The target was Bro-N domain-containing protein.

Target sequence: MNDQHHSFEQIKQTDENGIEYWSARELAPVLEYRDWRNFLKVIDKSIQACSSSGQHVNDHFVEATKMVTLGSGAERELADIKLSRYACYLVVQNGDPSKPVIAAGQTYFAIQTRRQELADDTSLQNLN

Starting minibinder sequence: MEELIREIEDLQEDLIENTKLYIEGLKSGKRSKLYISVVGMMVKEIIRQIKEKTEELMRKIANQ

Every structure and every effect on binding described here was computed, not measured in an experiment.

The first trial mutated the binder from M to K at position 41 and E to D at position 45. M41 had rested against target E63, T65 and A79, while E45 had grazed R76 and E77. The variant ranked about level with the parent sequence, which was retained. Binder K41 only brushed target E63, and D45 only E77, suggesting that the methionine's packing was dispensable.

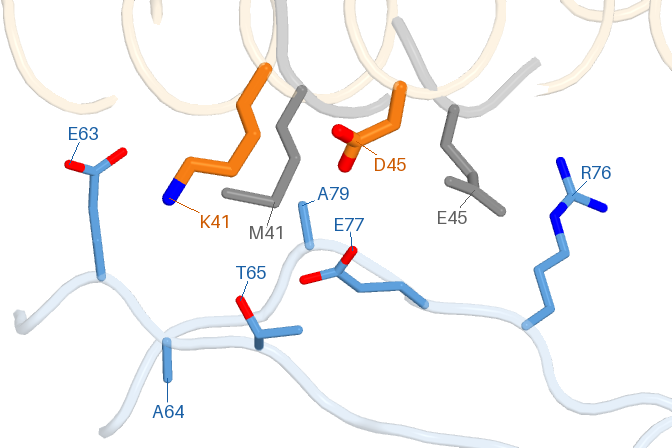
M to K at position 41 and E to D at 45 near target E63, T65 and E77, with old side chains gray, new ones orange and target residues blue. Dashes in these pictures mark polar contacts in a single prediction; the description keeps to bonds found in a majority of the models.

Next came V to F at position 38 and E to D at position 52, both in helix 2. The valine had nestled against target L40, E63 and I81; the glutamate had no lasting contact. Predicted binding was far weaker, and both mutations were dropped. No reliable bound arrangement emerged, possibly because the ring was too bulky for the valine's space.

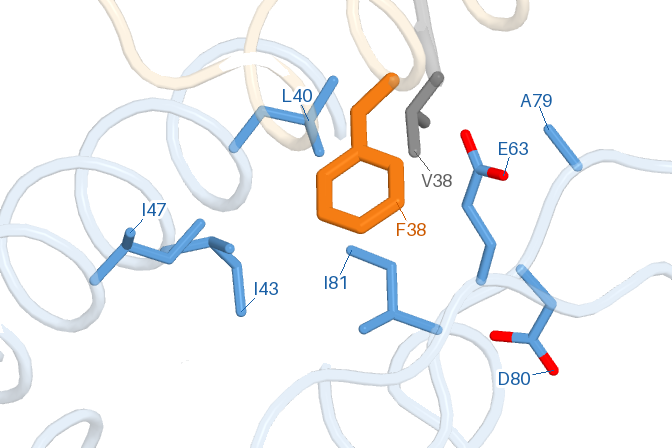
V to F at position 38, with target L40, E63 and I81.

The third trial combined S to P at position 32, Y to R at 35, R to K at 48 and E to D at 52. In the binder's loop, S32 had hydrogen-bonded to target D44 and touched I47. Binder Y35 had lain against target L40, K41 and D44, and R48 had grazed target E75. The set was predicted to be tolerated, without gain, and was not kept. The binder sat differently: the proline made no steady contact, while R35 paired with target D44 and touched I47 and Q48, perhaps compensating.

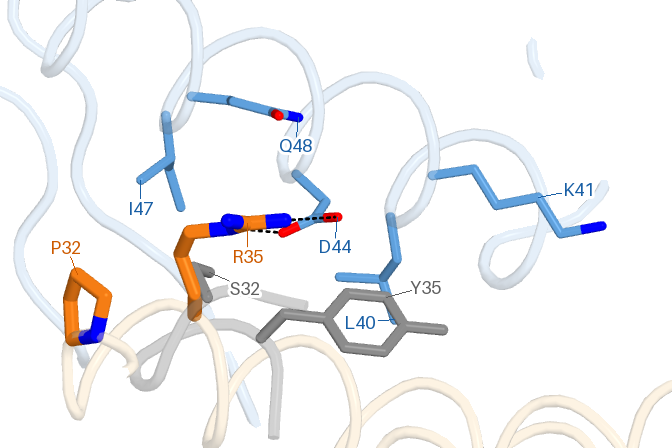
S to P at position 32 and Y to R at 35, with target D44, I47 and Q48.

R to K mutations followed at positions 31 and 48. Binder R31 had formed a salt bridge with target D44, close to the like-charged K41. The variant scored below the parent sequence. Binder K31 kept the bridge, K48 lost the slight contact with target E75, and packing shifted along helix 2, none of which clearly explained the decline.

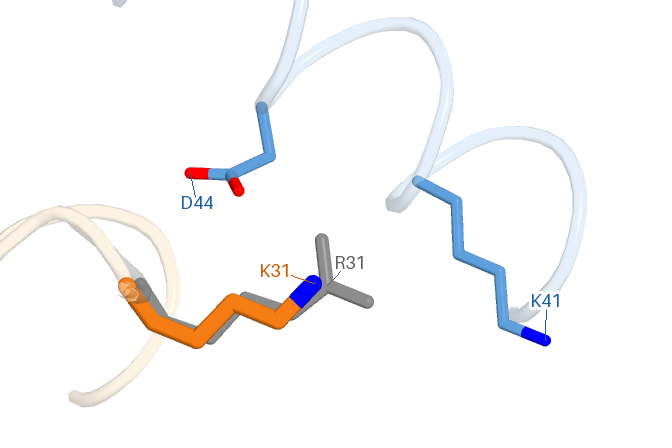
R to K at position 31, with target K41 and D44.

Y to A at position 35 and V to K at position 38 replaced residues that had both touched target L40. The pair was predicted to be severely damaging, and the binder could not be placed reliably. Removing an aromatic ring while putting a charge beside target L40 and I81 probably disrupted the nonpolar packing.

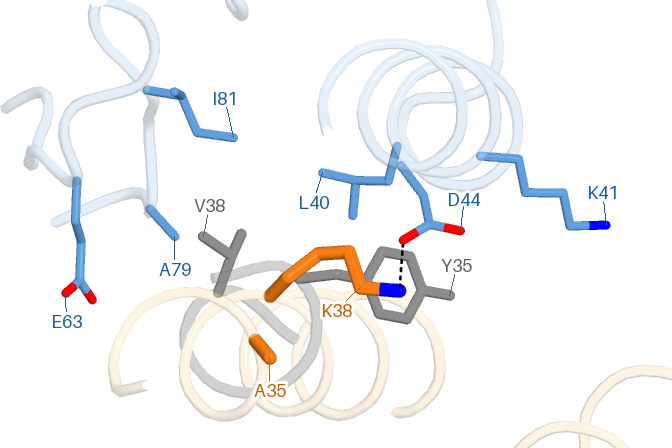
Y to A at position 35 and V to K at 38, with target L40 and I81.

The sixth trial introduced N to D at position 18 and M to Q at position 42. The asparagine, in helix 1, had skimmed target R37, and the methionine had covered target W36 and L40. This design ranked better and became the parent sequence. Binder D18 and D14 both formed salt bridges with target R37, while Q42 touched target L78 and A79 and hydrogen-bonded to R25 and the A79 backbone. Charge pairing around R37 plausibly helped, although neither mutation was tested alone.

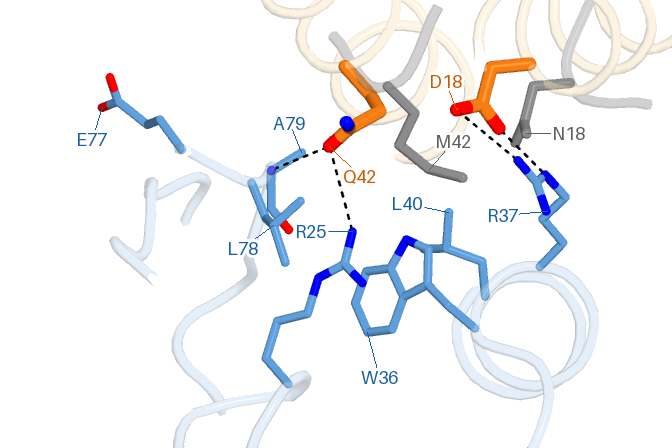
N to D at position 18 and M to Q at 42, with target R25, W36, R37 and A79.

Then came R to A at position 31 and E to K at position 45. The arginine had bridged to target D44, and the glutamate had sat near the similarly negative target E77. Predicted binding was stronger, and both mutations were carried forward. Binder A31 made only glancing contacts, but K45 formed a salt bridge with target E77, hydrogen-bonded to T65 and lay along L78 and A79. Turning repulsion into attraction was the likely benefit.

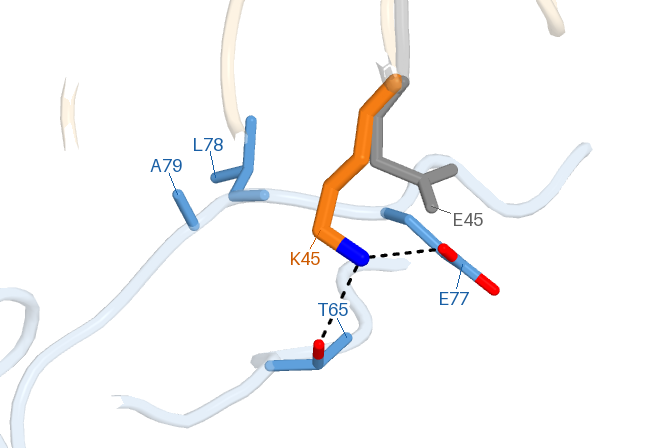
E to K at position 45, with target T65, E77, L78 and A79.

The eighth trial made two reversions, A to R at position 31 and Q to M at position 42. The alanine had brushed target D44 and Q48, and the glutamine had bonded to the target's A79 backbone. The ranking hardly moved, so the parent sequence stayed. The arginine regained target D44 and the methionine returned to W36 and L40, suggesting that the alternative sets of contacts were worth about the same.

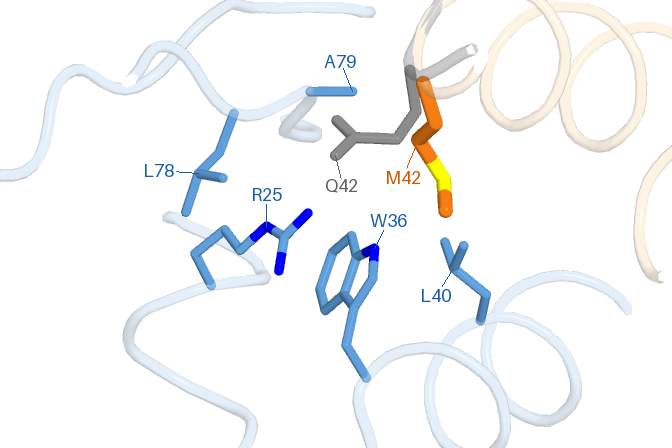
Q to M at position 42, with target W36, L40 and A79.

The same reversions were then joined by L to K at position 34 and I to D at position 46. The leucine had touched target I47, F61 and E63; the isoleucine had no steady partner. This variant was predicted to bind more tightly, and all four mutations entered the parent sequence. Binder K34 kept the leucine's contacts, reached target V57, hydrogen-bonded to N58 and the F61 backbone, and formed a salt bridge with E63. Binder D46 paired with target R76. Since the reversions alone had been neutral, the gain probably came from K34, D46 or both. Lysine's long hydrocarbon stem and charged tip seemed suited to a nonpolar patch bordered by an acid.

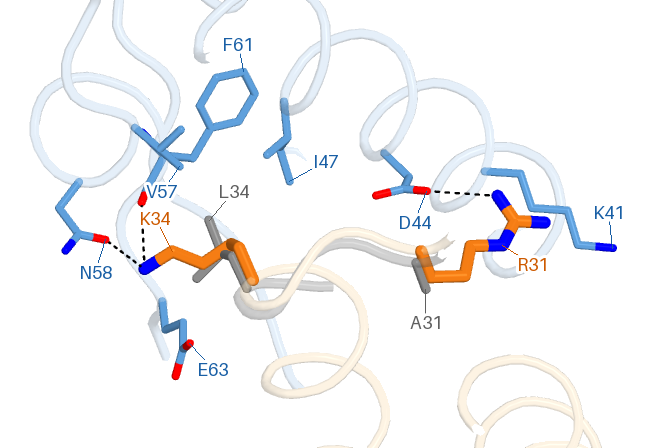
L to K at position 34 and A to R at 31, with target D44, N58, F61 and E63.

The tenth trial tested L to F at position 21 and Y to I at position 35. The leucine had leaned on target R37, and the tyrosine on L40 and D44. Predicted binding was essentially unchanged, and neither mutation was kept. Binder F21 extended to target L40 and K41, while I35 met I43, D44 and I47, so the new ring may have covered surface the tyrosine vacated.

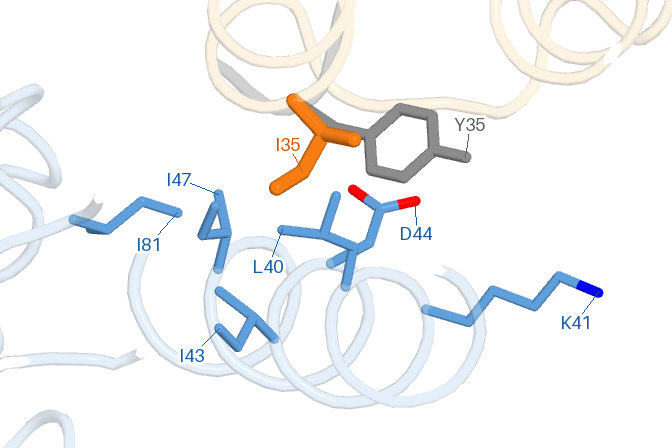
Y to I at position 35, with target L40, I43, D44 and I47.

S to Y at position 32 was paired with Q to N at position 49. The serine had hydrogen-bonded to target D44, and the glutamine to the target's E77 backbone. The result scored far below the parent sequence. Binder N49 preserved its backbone bond, but Y32 lay against target I47 and S51 without bonding to D44, and binder K30 lost its bond to target Q48. Loosening of the loop's attachment was the likeliest cause.

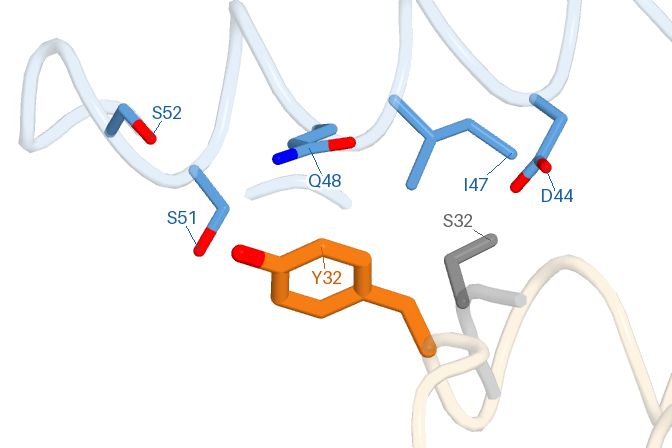
S to Y at position 32, with target D44, I47, Q48 and S51.

The twelfth trial revisited S to P at position 32 and Y to R at position 35, where both original residues had contacted target D44. This time the variant ranked far worse, with no dependable model of the complex. Proline lacks serine's hydroxyl and backbone NH, and the repositioning seen in the third trial may have been incompatible with the contacts acquired since.

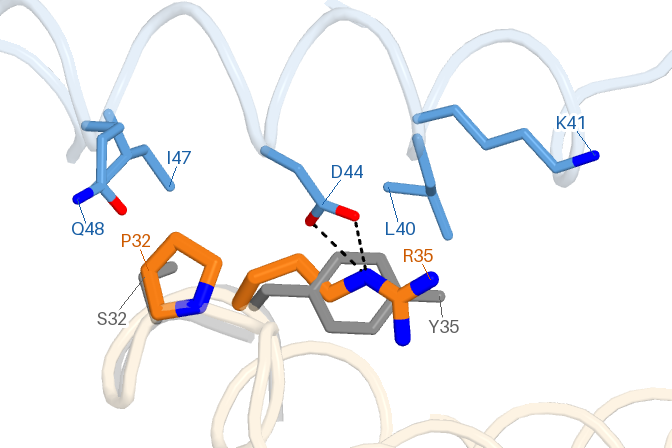
S to P at position 32 and Y to R at 35, with target L40, D44 and I47.

Another trial combined E to Y at position 7, D to L at 10, L to K at 11 and R to A at 48. Binder E7 had touched target L70 and hydrogen-bonded to S72. D10 had grazed target R76, L11 had rested on it, and R48 had paired with target E77. The combination was predicted to be damaging. Binder Y7 made only faint contacts, L10 and A48 made none that lasted, and K11 sat near target R76. Lost polar contacts and charge repulsion could both have contributed.

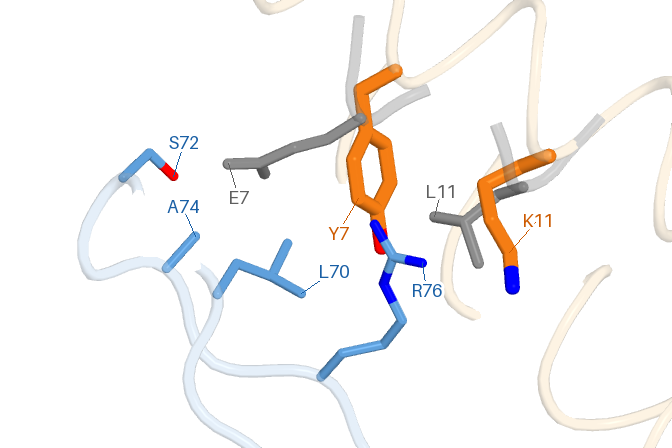
E to Y at position 7 and L to K at 11, with target L70, S72 and R76.

L to N at position 11 and K to I at position 34 replaced the leucine on target R76 and the lysine bonded to target N58, F61 and E63. The variant was predicted to bind more weakly. Binder N11 scarcely reached R76, and I34 retained only packing against target I47 and F61. This fitted a role for the lysine's charged tip, though the mutations were not separated.

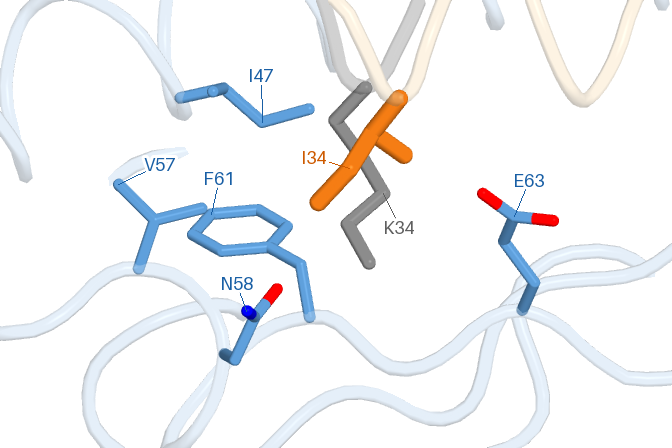
K to I at position 34, with target I47, N58, F61 and E63.

The fifteenth trial made L to H at position 11, again beside target R76, and K to R at position 30, which had a backbone hydrogen bond with target Q48. It ranked worse than the parent sequence. Both new residues kept those contacts, but binder E3 and E7 lost their hold on target S72, and E7 on L70. The histidine may have nudged the start of helix 1.

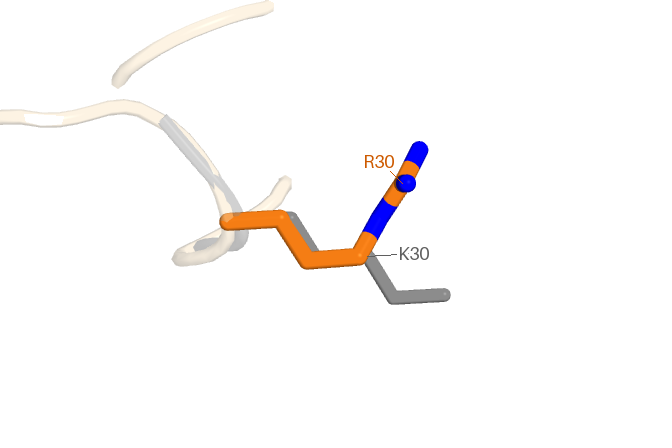
K to R at position 30, with no target residue near enough to be drawn.

The next trial combined E to W at position 17, D to E at 18, R to E at 31 and K to Q at 53. Binder E17 had touched target R37, D18 had bridged to it, R31 had paired with target D44, and K53 had skimmed target A74 and E75. Predicted binding was weaker. Binder W17 still touched R37 and Q53 met A74, but the salt bridges from positions 14 and 18 to R37 vanished, and E31 lay against the acidic D44. Poorer charge matching probably outweighed new contacts around target G71 and S72.

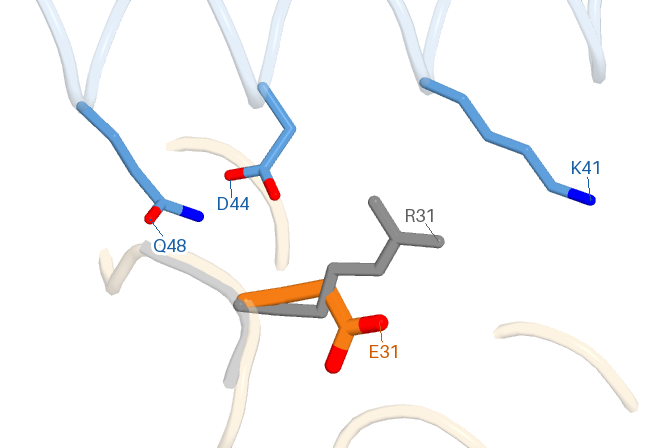
R to E at position 31, with target K41, D44 and Q48.

The best design overall came from the ninth trial and ranked far better than the start, with a confidently modelled interface. It carried N to D at position 18, L to K at 34, E to K at 45 and I to D at 46.

Final sequence: MEELIREIEDLQEDLIEDTKLYIEGLKSGKRSKKYISVVGMMVKKDIRQIKEKTEELMRKIANQ

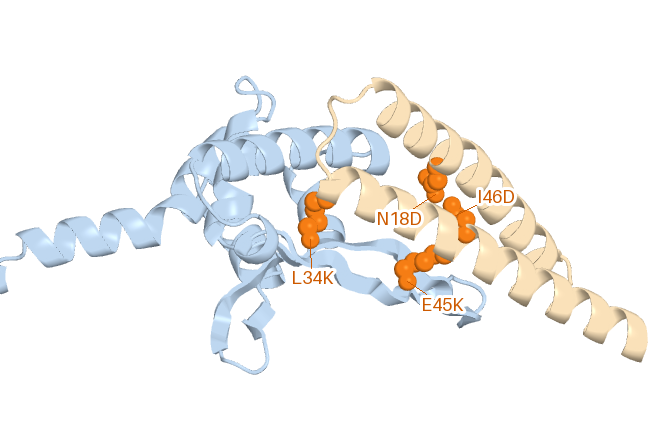
The final complex, with the target pale blue, the binder pale orange and side chains that differ from the start as orange spheres.

The predictions favored a binder that matched the target's charges around a nonpolar center, although mutations always came in groups and individual roles remained inferences. Aspartates at binder positions 14, 18 and 46 suited target R37 and R76. Lysines at 34 and 45 suited target E63 and E77, packing with their stems while pairing through their tips. The favored binder also kept a compact valine at 38, a hydrogen-bonding serine at 32, and glutamate at 7 and leucine at 11 along helix 1. Positions 21, 35, 41 and 42 allowed some variation, depending on the accompanying mutations. The predictions argued against bulk or charge at 38, tyrosine or proline at 32, polar replacements at 11, and like charges facing target D44, R76 or E77.